Scientist: The target is the ATP synthase F1 complex delta/epsilon subunit N-terminal domain-containing protein from Cryptophyceae.

Target sequence: MLRAARRLAVRVPRGFRPPSRGLADDAAAKGGPIPTKLTFNLLAPHKAIFNKAEVDQVIVPGADGMFGVLPGHVPTIAELRPGMVEVTVASGDVKKYFLSSGFAFVHANSTLDVCGVEIVQLDELDPSAVSSGKSEAENALSSATDEVEKAKAQIAVDVYTTLTEALASNK

Starting minibinder: GLSEKEYKELKKKFLKMAEKPKKVFEAIADILYPKDKKIDKEKLLEDFLDIMFKKFIKHIKENQ

Predicted structure:
């Protein structure tokens, strides 16, 4: 369902409306042309990895699955699970980051803030530390006797598994 | 702007939304900050939540 303002519906009969019509119409209503770039911030507690950078697209690890944010995306707030953030700065310029947990805030006017506890390029990870941590998390899961411990250990296993898979595929 | 009452209600809503990210942080803090580093994990979590809350408020204000 699209929540678009339909001033063009009279002139573009049934045809087809752009996919991200709600946000695109908001940008036009605020007195500007529809943006072709996304204004992007990627924020950790003590640093900004991207600060008001103009990018083509960001794909984020939403709790319900990976999703992409393009210019014109409708405003939304999404909880993020541990996983990969993929930033397409321009055609042929793609940067990938692991994000531990956080939120994506898709604002009006094609602005995206992604906030994470820790955000790391894969080249900065120590593979042997990741392997050791995965083993520790798996041991904690098999040793856990109450539901809080099990849930905590399962989250750790999921994070280390994601990191291990990401390291394997980044080569 | 936002009244003091509205701000407090939004803070409550935000903290409820942030329960899962807090649990993830608590589960992986030893991954991110090994025991041989003296990192104040509680302060780091506070700083993280503060950043997220500021962006949550920005989102609410910009979509009013």
């Amino acid at each position: 369902m699209l929540r678009a303002a339909r001033r063009l519906a009279v002139r573009v009969p049934r045809g087809f409306r752009p996919p991200s019509r709600g946000l695109a119409d908001d940008a036009a209503a605020k007195g500007g042309p529809i943006p072709t770039k996304l204004t992007f911030n990627l924020l950790a507690p003590h640093k900004a990895i991207f600060n008001k950078a103009e990018v083509d697209q960001v794909i984020v690890p939403g709790a319900d699955g990976m999703f992409g944010v393009l210019p014109g995306h409708v405003p939304t707030i999404a909880e993020l699970r541990p996983g990969m953030v993929e930033v397409t700065v321009a055609s042929g310029d793609v940067k990938k980051y692991f994000l531990s947990s956080g939120f994506a805030f898709v604002h009006a006017n094609s602005t995206l803030d992604v906030c994470g506890v820790e955000i790391v390029q894969l080249d900065e990870l120590d593979p042997s530390a990741v392997s050791s941590g995965k083993s520790e998390a798996e041991n904690a899961l098999s040793s856990a006797t109450d539901e809080v411990e099990k849930a905590k250990a399962q989250i750790a296993v999921d994070v280390y598994t994601t990191l291990t898979e990401a390291l394997a595929s980044n080569k | 702007g936002l009244s003091e009452k509205e701000y407090k209600e939004l803070k409550k809503k935000f903290l409820k939304m942030a329960e899962k990210p807090k649990k993830v942080f608590e589960a992986i803090a030893d991954i991110l900050y090994p025991k041989d580093k003296k990192i104040d994990k509680e302060k780091l979590l506070e700083d993280f939540l503060d950043i997220m809350f500021k962006k949550f408020i920005k989102h609410i204000k910009e979509n009013q």

All structures and binding outcomes here are computed predictions, not measurements.

How does the first candidate, Y33F+L44Y+F48R+K55R, affect recognition of the target?

Colleague: Predicted recognition suffers, so the starting design stays. The binder's Phe48, in helix 2, lies against the target's Pro45, Cys115, Gly116 and Val117. Arginine forms a salt bridge with target Glu118 but leaves Cys115 and Gly116. Binder Tyr44 likewise gives up target Pro45 and His46 for a hydrogen bond to Glu118. The polar gains may not repay the lost packing, though no change is tested alone.

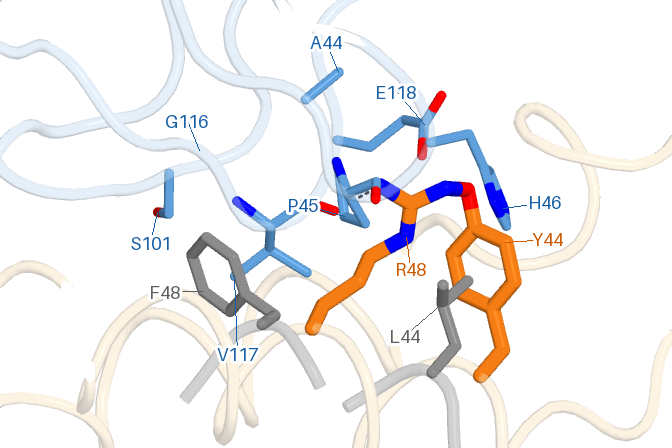
F48R and L44Y near target Pro45, His46, Val117 and Glu118, with old side chains gray, new ones orange and target residues blue. Here and below, any dashes link polar atoms that lie close in one sampled model; the discussion ignores those that don't recur across predictions.

Scientist: Should I expect Y33M+K55Y to leave binding intact, or alter it?

Colleague: Expect it to be far worse. The binder's loop residue Tyr33 only grazes the target, whereas its Lys55 forms a salt bridge with target Asp113. Tyrosine cannot supply that charge, which may matter, but there is no reliable model of the new complex to check.

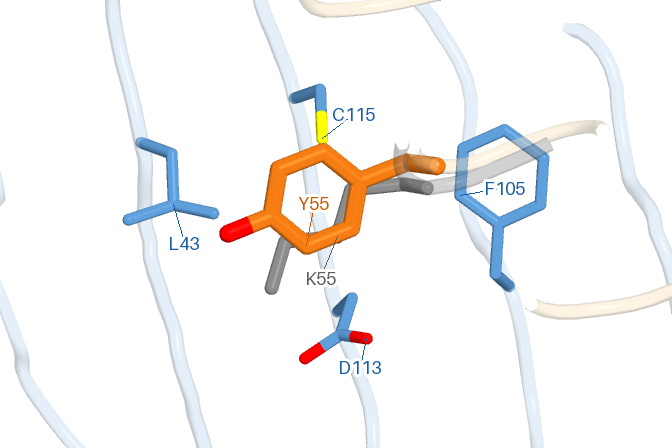
K55Y with target Leu43, Phe105, Asp113 and Cys115.

Scientist: Would I51V+E62H make the binder better?

Colleague: Probably not; it is predicted to be worse. In binder helix 2, Ile51 rests on target Pro45, and the shorter valine makes no lasting contact. Binder Glu62 is marginal to begin with, and histidine finds no steady partner, so the lost nonpolar contact seems the likelier cause.

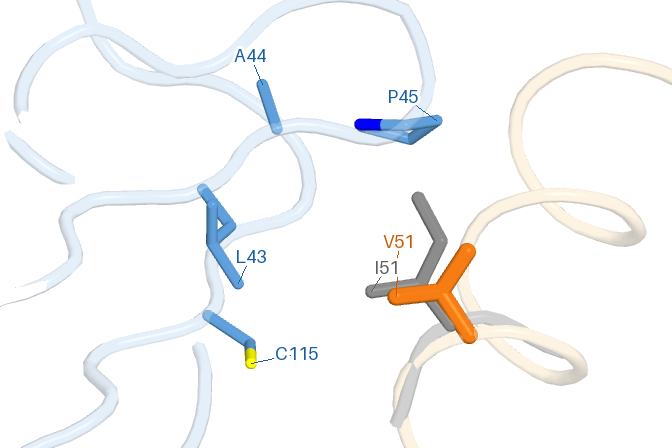
I51V beside target Leu43, Ala44, Pro45 and Cys115.

Scientist: Sort A27E+M52Y+K55T+K58Y into a bin: stronger, weaker or unchanged.

Colleague: Much weaker, by prediction, and the binder cannot be placed with confidence. Its Lys55 and Lys58 both pair with target Asp113, and both charges disappear. Binder Met52, against target Phe103 and Cys115, also becomes bulkier. Either could hurt, but the cause remains uncertain.

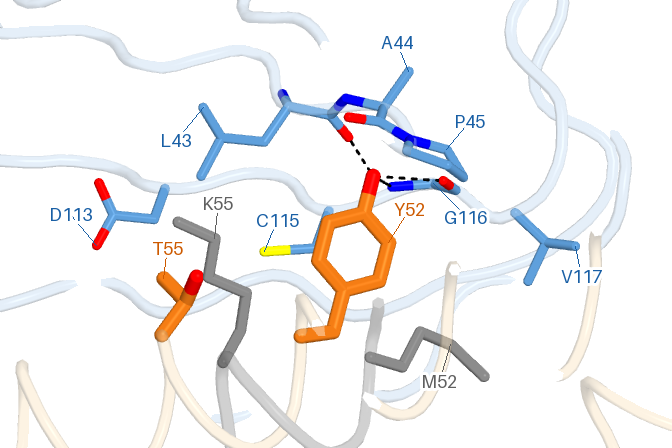
K55T and M52Y near target Pro45, Asp113 and Cys115.

Scientist: What does I31F+L32F do to recognition?

Colleague: Predicted recognition improves, making this the best design so far. Both changes sit at the end of binder helix 1. Phe31 keeps the contact with target Tyr160 and adds Ala129 and Val130, while binder Phe32 keeps target Glu118 and adds Val120. The larger rings plausibly cover nonpolar surface that the old side chains cannot reach.

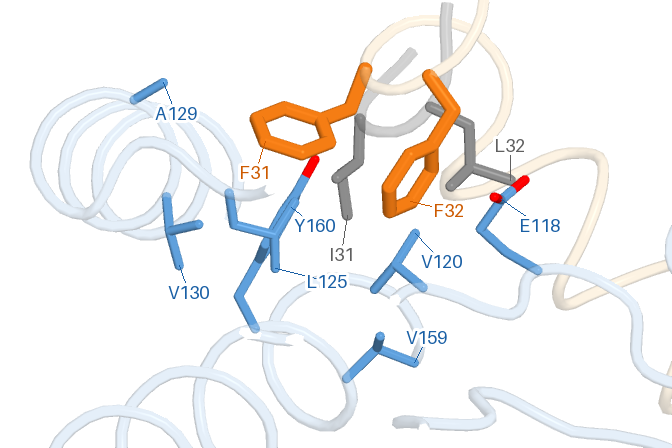
I31F and L32F among target Glu118, Val120, Ala129, Val130 and Tyr160.

Scientist: With those phenylalanines carried forward, does H59V+E62Q leave binding intact?

Colleague: No, modelled binding is far worse. Late in binder helix 2, His59 touches target Pro75, Thr76 and Ile77 and hydrogen-bonds to the Val106 backbone. Valine loses that bond and sits against Ile77, Phe105 and His107. Binder Gln62 gains a bond to the backbone of target Ala108, but binder Phe31 slips off target Ala129 and Val130. The cost could be local or distant.

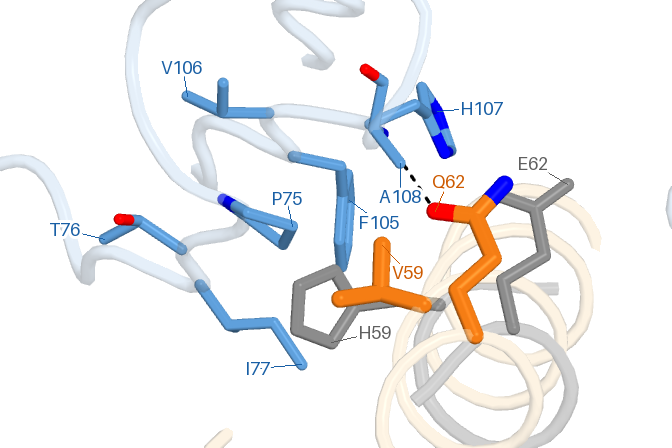
H59V and E62Q near target Ile77, Val106, His107 and Ala108.

Scientist: Would K23F+F32N+F48H+F56Q be an improvement?

Colleague: Probably not; the prediction is worse, and the binder shifts position. Its Asn32 and His48 both hydrogen-bond to target Glu118, but position 32 loses target Val120, and position 48 loses target Ala44, Cys115 and Gly116. Binder Gln56 also lets go of target Ile77. Polar groups seem poor substitutes for rings on these largely nonpolar patches.

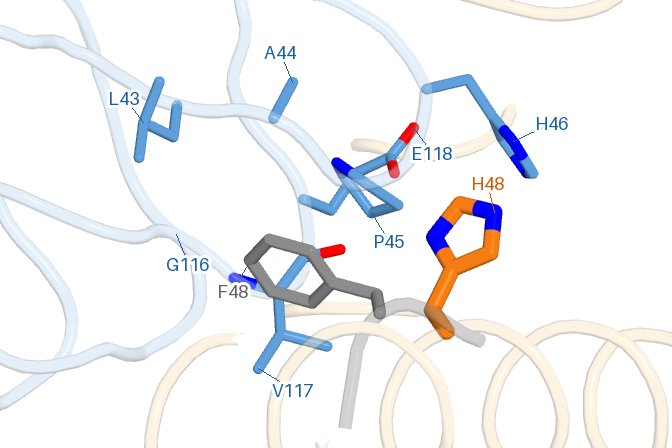
F48H beside target Ala44, Pro45, Val117 and Glu118.

Scientist: Is M17W+F31M stronger, weaker or unchanged?

Colleague: Far weaker, as computed. In binder helix 1, Trp17 touches target Phe103 just as methionine does. Binder Met31 keeps target Tyr160 and reaches Leu163, but gives up Ala129 and Val130. That suggests the ring at position 31 is useful, although tryptophan's bulk could also contribute.

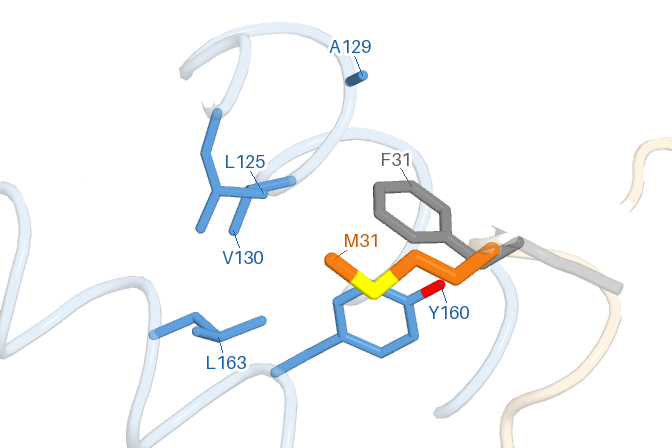
F31M among target Ala129, Val130, Tyr160 and Leu163.

Scientist: Help me understand how M17R+F25D+F32L+K55L affects recognition.

Colleague: Predicted recognition suffers badly. Binder positions 17 and 32 lose their steady contacts, and Leu55 still lies against the target but cannot form a salt bridge with its Asp113. Binder Asp25 hydrogen-bonds to target Ser100 and Ser101, yet puts a charge beside Val117 in place of a ring. Stripping water from that charge is probably costly.

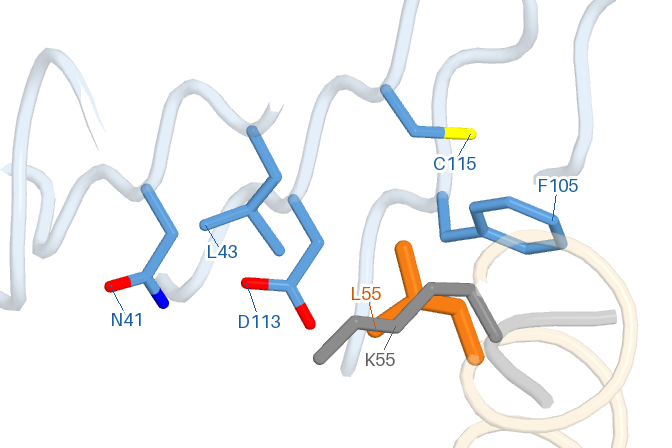
K55L with target Leu43, Phe105, Asp113 and Cys115.

Scientist: Should I expect P21T+F48M to alter binding?

Colleague: Yes, for the better in the prediction, and it becomes the best design so far. Binder Met48 keeps phenylalanine's contacts with target Ala44, Pro45, Cys115, Gly116 and Val117. Binder Thr21 only brushes the target, but nearby Phe14 and Ala18 now meet target Phe103. Removing proline may relax helix 1, and flexible methionine may fit more easily; the two effects cannot be separated.

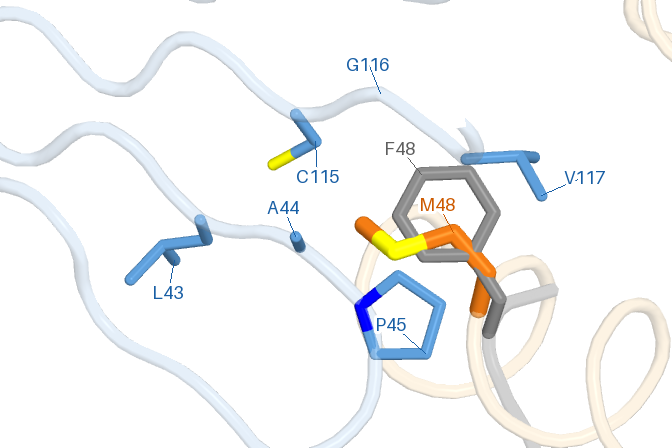
F48M against target Ala44, Pro45, Cys115, Gly116 and Val117.

Scientist: Would adding E26I+L45P+M48E+K58R make that design better?

Colleague: Probably not; it is predicted to be far worse, with no dependable bound arrangement. Glutamate puts a charge where binder Met48 covers the nonpolar patch around target Pro45. The binder's own position 45 hardly contacts the target, but proline there removes a backbone hydrogen-bond donor and may distort helix 2.

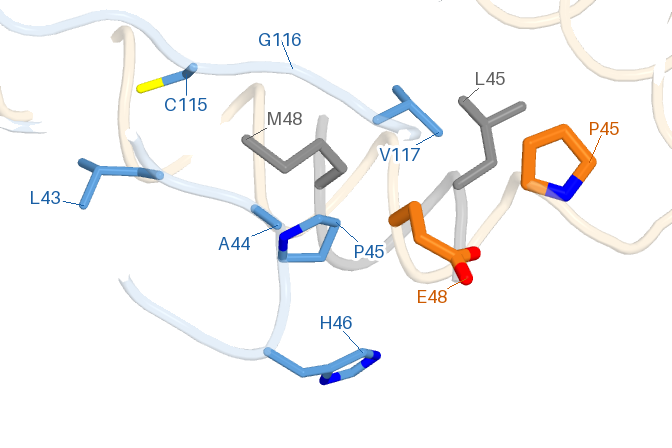
M48E and L45P near target Pro45, Cys115 and Val117.

Scientist: Which bin does F14I+F25V+I28K+Y33M belong in?

Colleague: Much weaker in predicted binding, and the binder moves. Its Ile28 nestles against target Ala156 and Val159, whereas lysine merely skims Glu118. Binder Ile14 loses target Phe103, and binder Met33 lacks tyrosine's hydrogen bond to the backbone of target Val117. Several supports along helix 1 and the loop vanish together, which may explain the large drop.

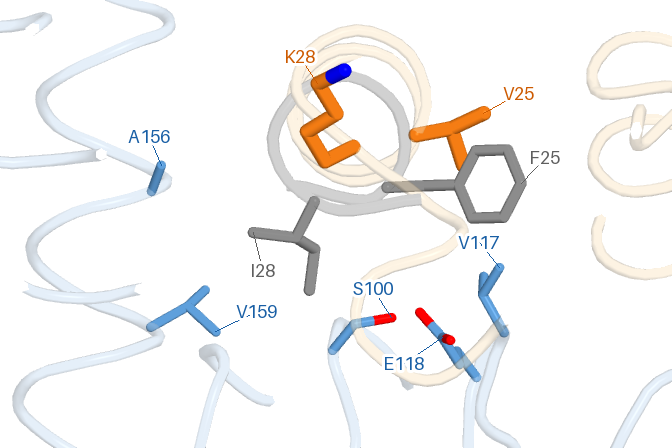
I28K and F25V near target Val117, Glu118, Ala156 and Val159.

Scientist: How well does the binder recognise the target after M17L+H59Q?

Colleague: Far less well, according to the prediction. Binder Leu17 retains target Phe103 and adds Glu79. Binder Gln59 hydrogen-bonds to target His107, but abandons Pro75, Thr76, Ile77 and the Val106 backbone. That may loosen the end of helix 2, though the leucine cannot be cleared of blame.

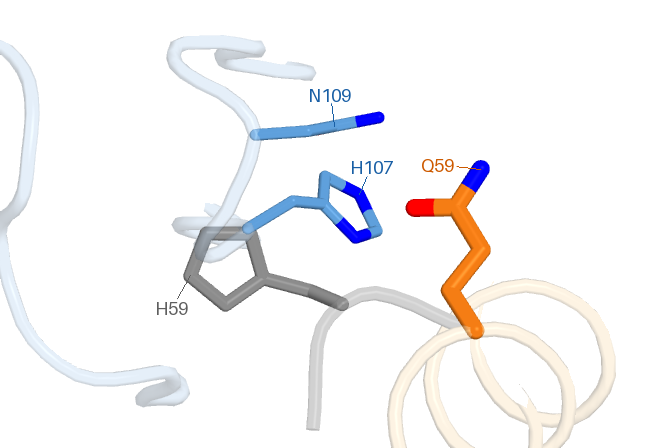
H59Q near target His107 and Asn109, with the old binder overlaid on the new pose.

Scientist: Does A18V+T21F+I51L+M52V leave binding intact?

Colleague: Yes, computed binding is about the same, so these changes are not kept. Binder Phe21 settles on target Ser101, Phe103 and Val117, and binder Leu51 on target Leu43, Ala44 and Cys115. However, the binder shifts, and its Phe31 loses target Leu125 and Ala129. The gains and losses appear to cancel.

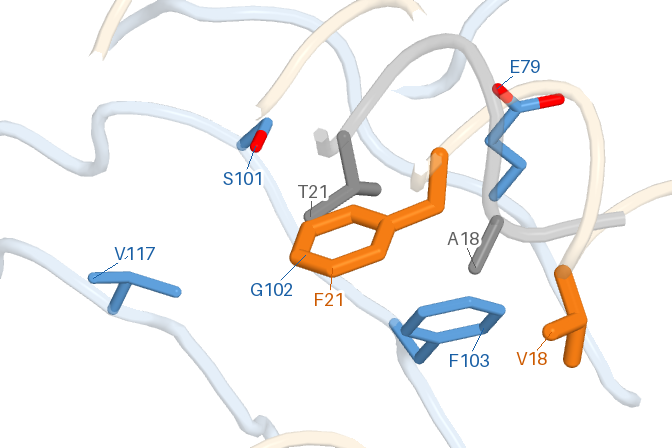
T21F and A18V beside target Ser101, Phe103 and Val117.

Scientist: Would I28T+F56Y+K58E+H59V make the binder better?

Colleague: Probably, yes; predicted binding improves, giving a new best design so far. Binder Thr28 keeps target Val159 and hydrogen-bonds to Glu118, as does the backbone of binder Ala29. Binder Tyr56 preserves the ring contacts with target Ile77 and Phe105. Binder Glu58 looks unfavorable, replacing a salt bridge with a like charge near target Asp113. Binder Val59 again loses the bond to target Val106 while touching Ile77, Phe105 and His107. Since H59V also appears in a much poorer candidate, the accompanying changes seem to matter, perhaps through the new bonds to Glu118.

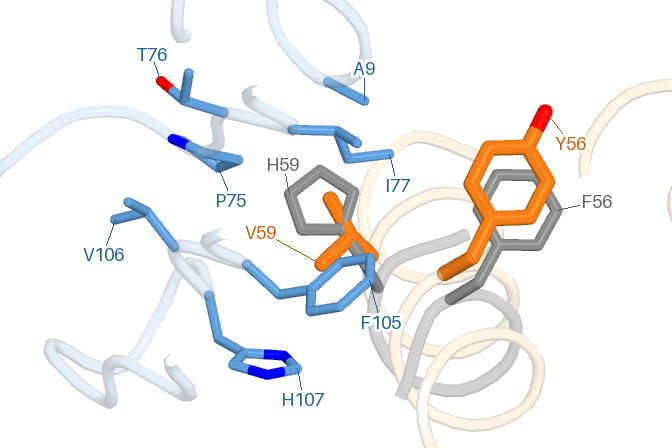
H59V and F56Y near target Ile77, Phe105, Val106 and His107.

Scientist: On that background, is F25Y+Y33W stronger, weaker or unchanged?

Colleague: Weaker, as modelled. Binder Tyr25 keeps the contacts with target Val117 and Glu118. In the binder's loop, Trp33 reaches target Pro45 but loses the hydrogen bond to the Val117 backbone. The bonds from binder Thr21 to target Ser101 and from binder Ala29 to target Glu118 also go, suggesting that the added bulk disturbs a close polar fit.

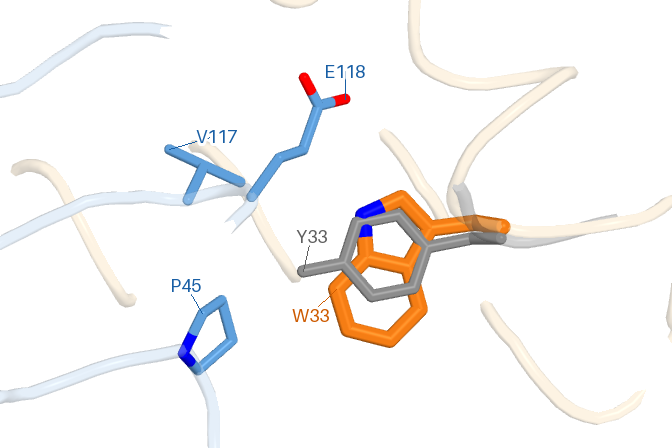
Y33W beside target Pro45, Val117 and Glu118.

Scientist: Which design is best overall?

Colleague: The one carrying P21T+I28T+I31F+L32F+F48M+F56Y+K58E+H59V. It is predicted to bind far better than the starting design, with a confidently modelled interface.

Final sequence: GLSEKEYKELKKKFLKMAEKTKKVFEATADFFYPKDKKIDKEKLLEDMLDIMFKKYIEVIKENQ

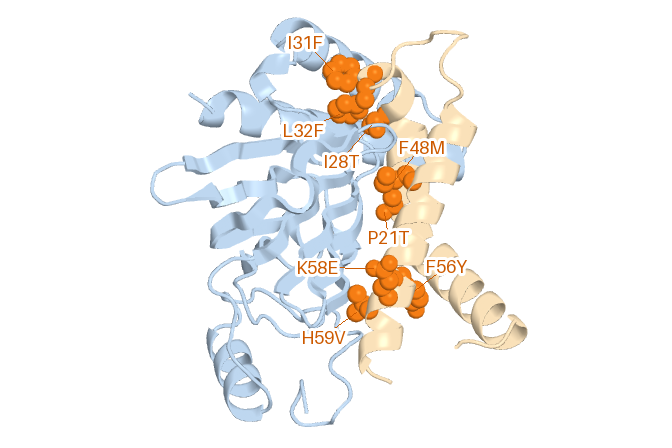
The whole final complex, with the target pale blue, the binder pale orange and side chains that differ from the start as orange spheres.

Scientist: So what does this target want from a binder?

Colleague: The predictions favor broad nonpolar contact from both helices, though changes come in groups and individual roles are inferred. In helix 1, that means Phe14, Met17 and Ala18 around target Phe103, and aromatic rings at binder positions 31 and 32 toward target Tyr160 and Val120. In helix 2, it means a hydrophobic residue such as Met48 between target Pro45 and Val117, plus a ring at 56 and a side chain at 59 that both reach target Ile77.

They also favor well-placed polar links: binder Thr21 to target Ser101, binder Thr28 to target Glu118, binder Tyr33 to the backbone of target Val117, and binder Lys55 to target Asp113. Every candidate replacing Lys55 fares worse, whereas Lys58 can be given up.

The predictions argue against charged or polar residues at binder position 48, charges at 25 or 28, and proline within helix 2. New hydrogen bonds seem to pay only when the surrounding packing largely survives.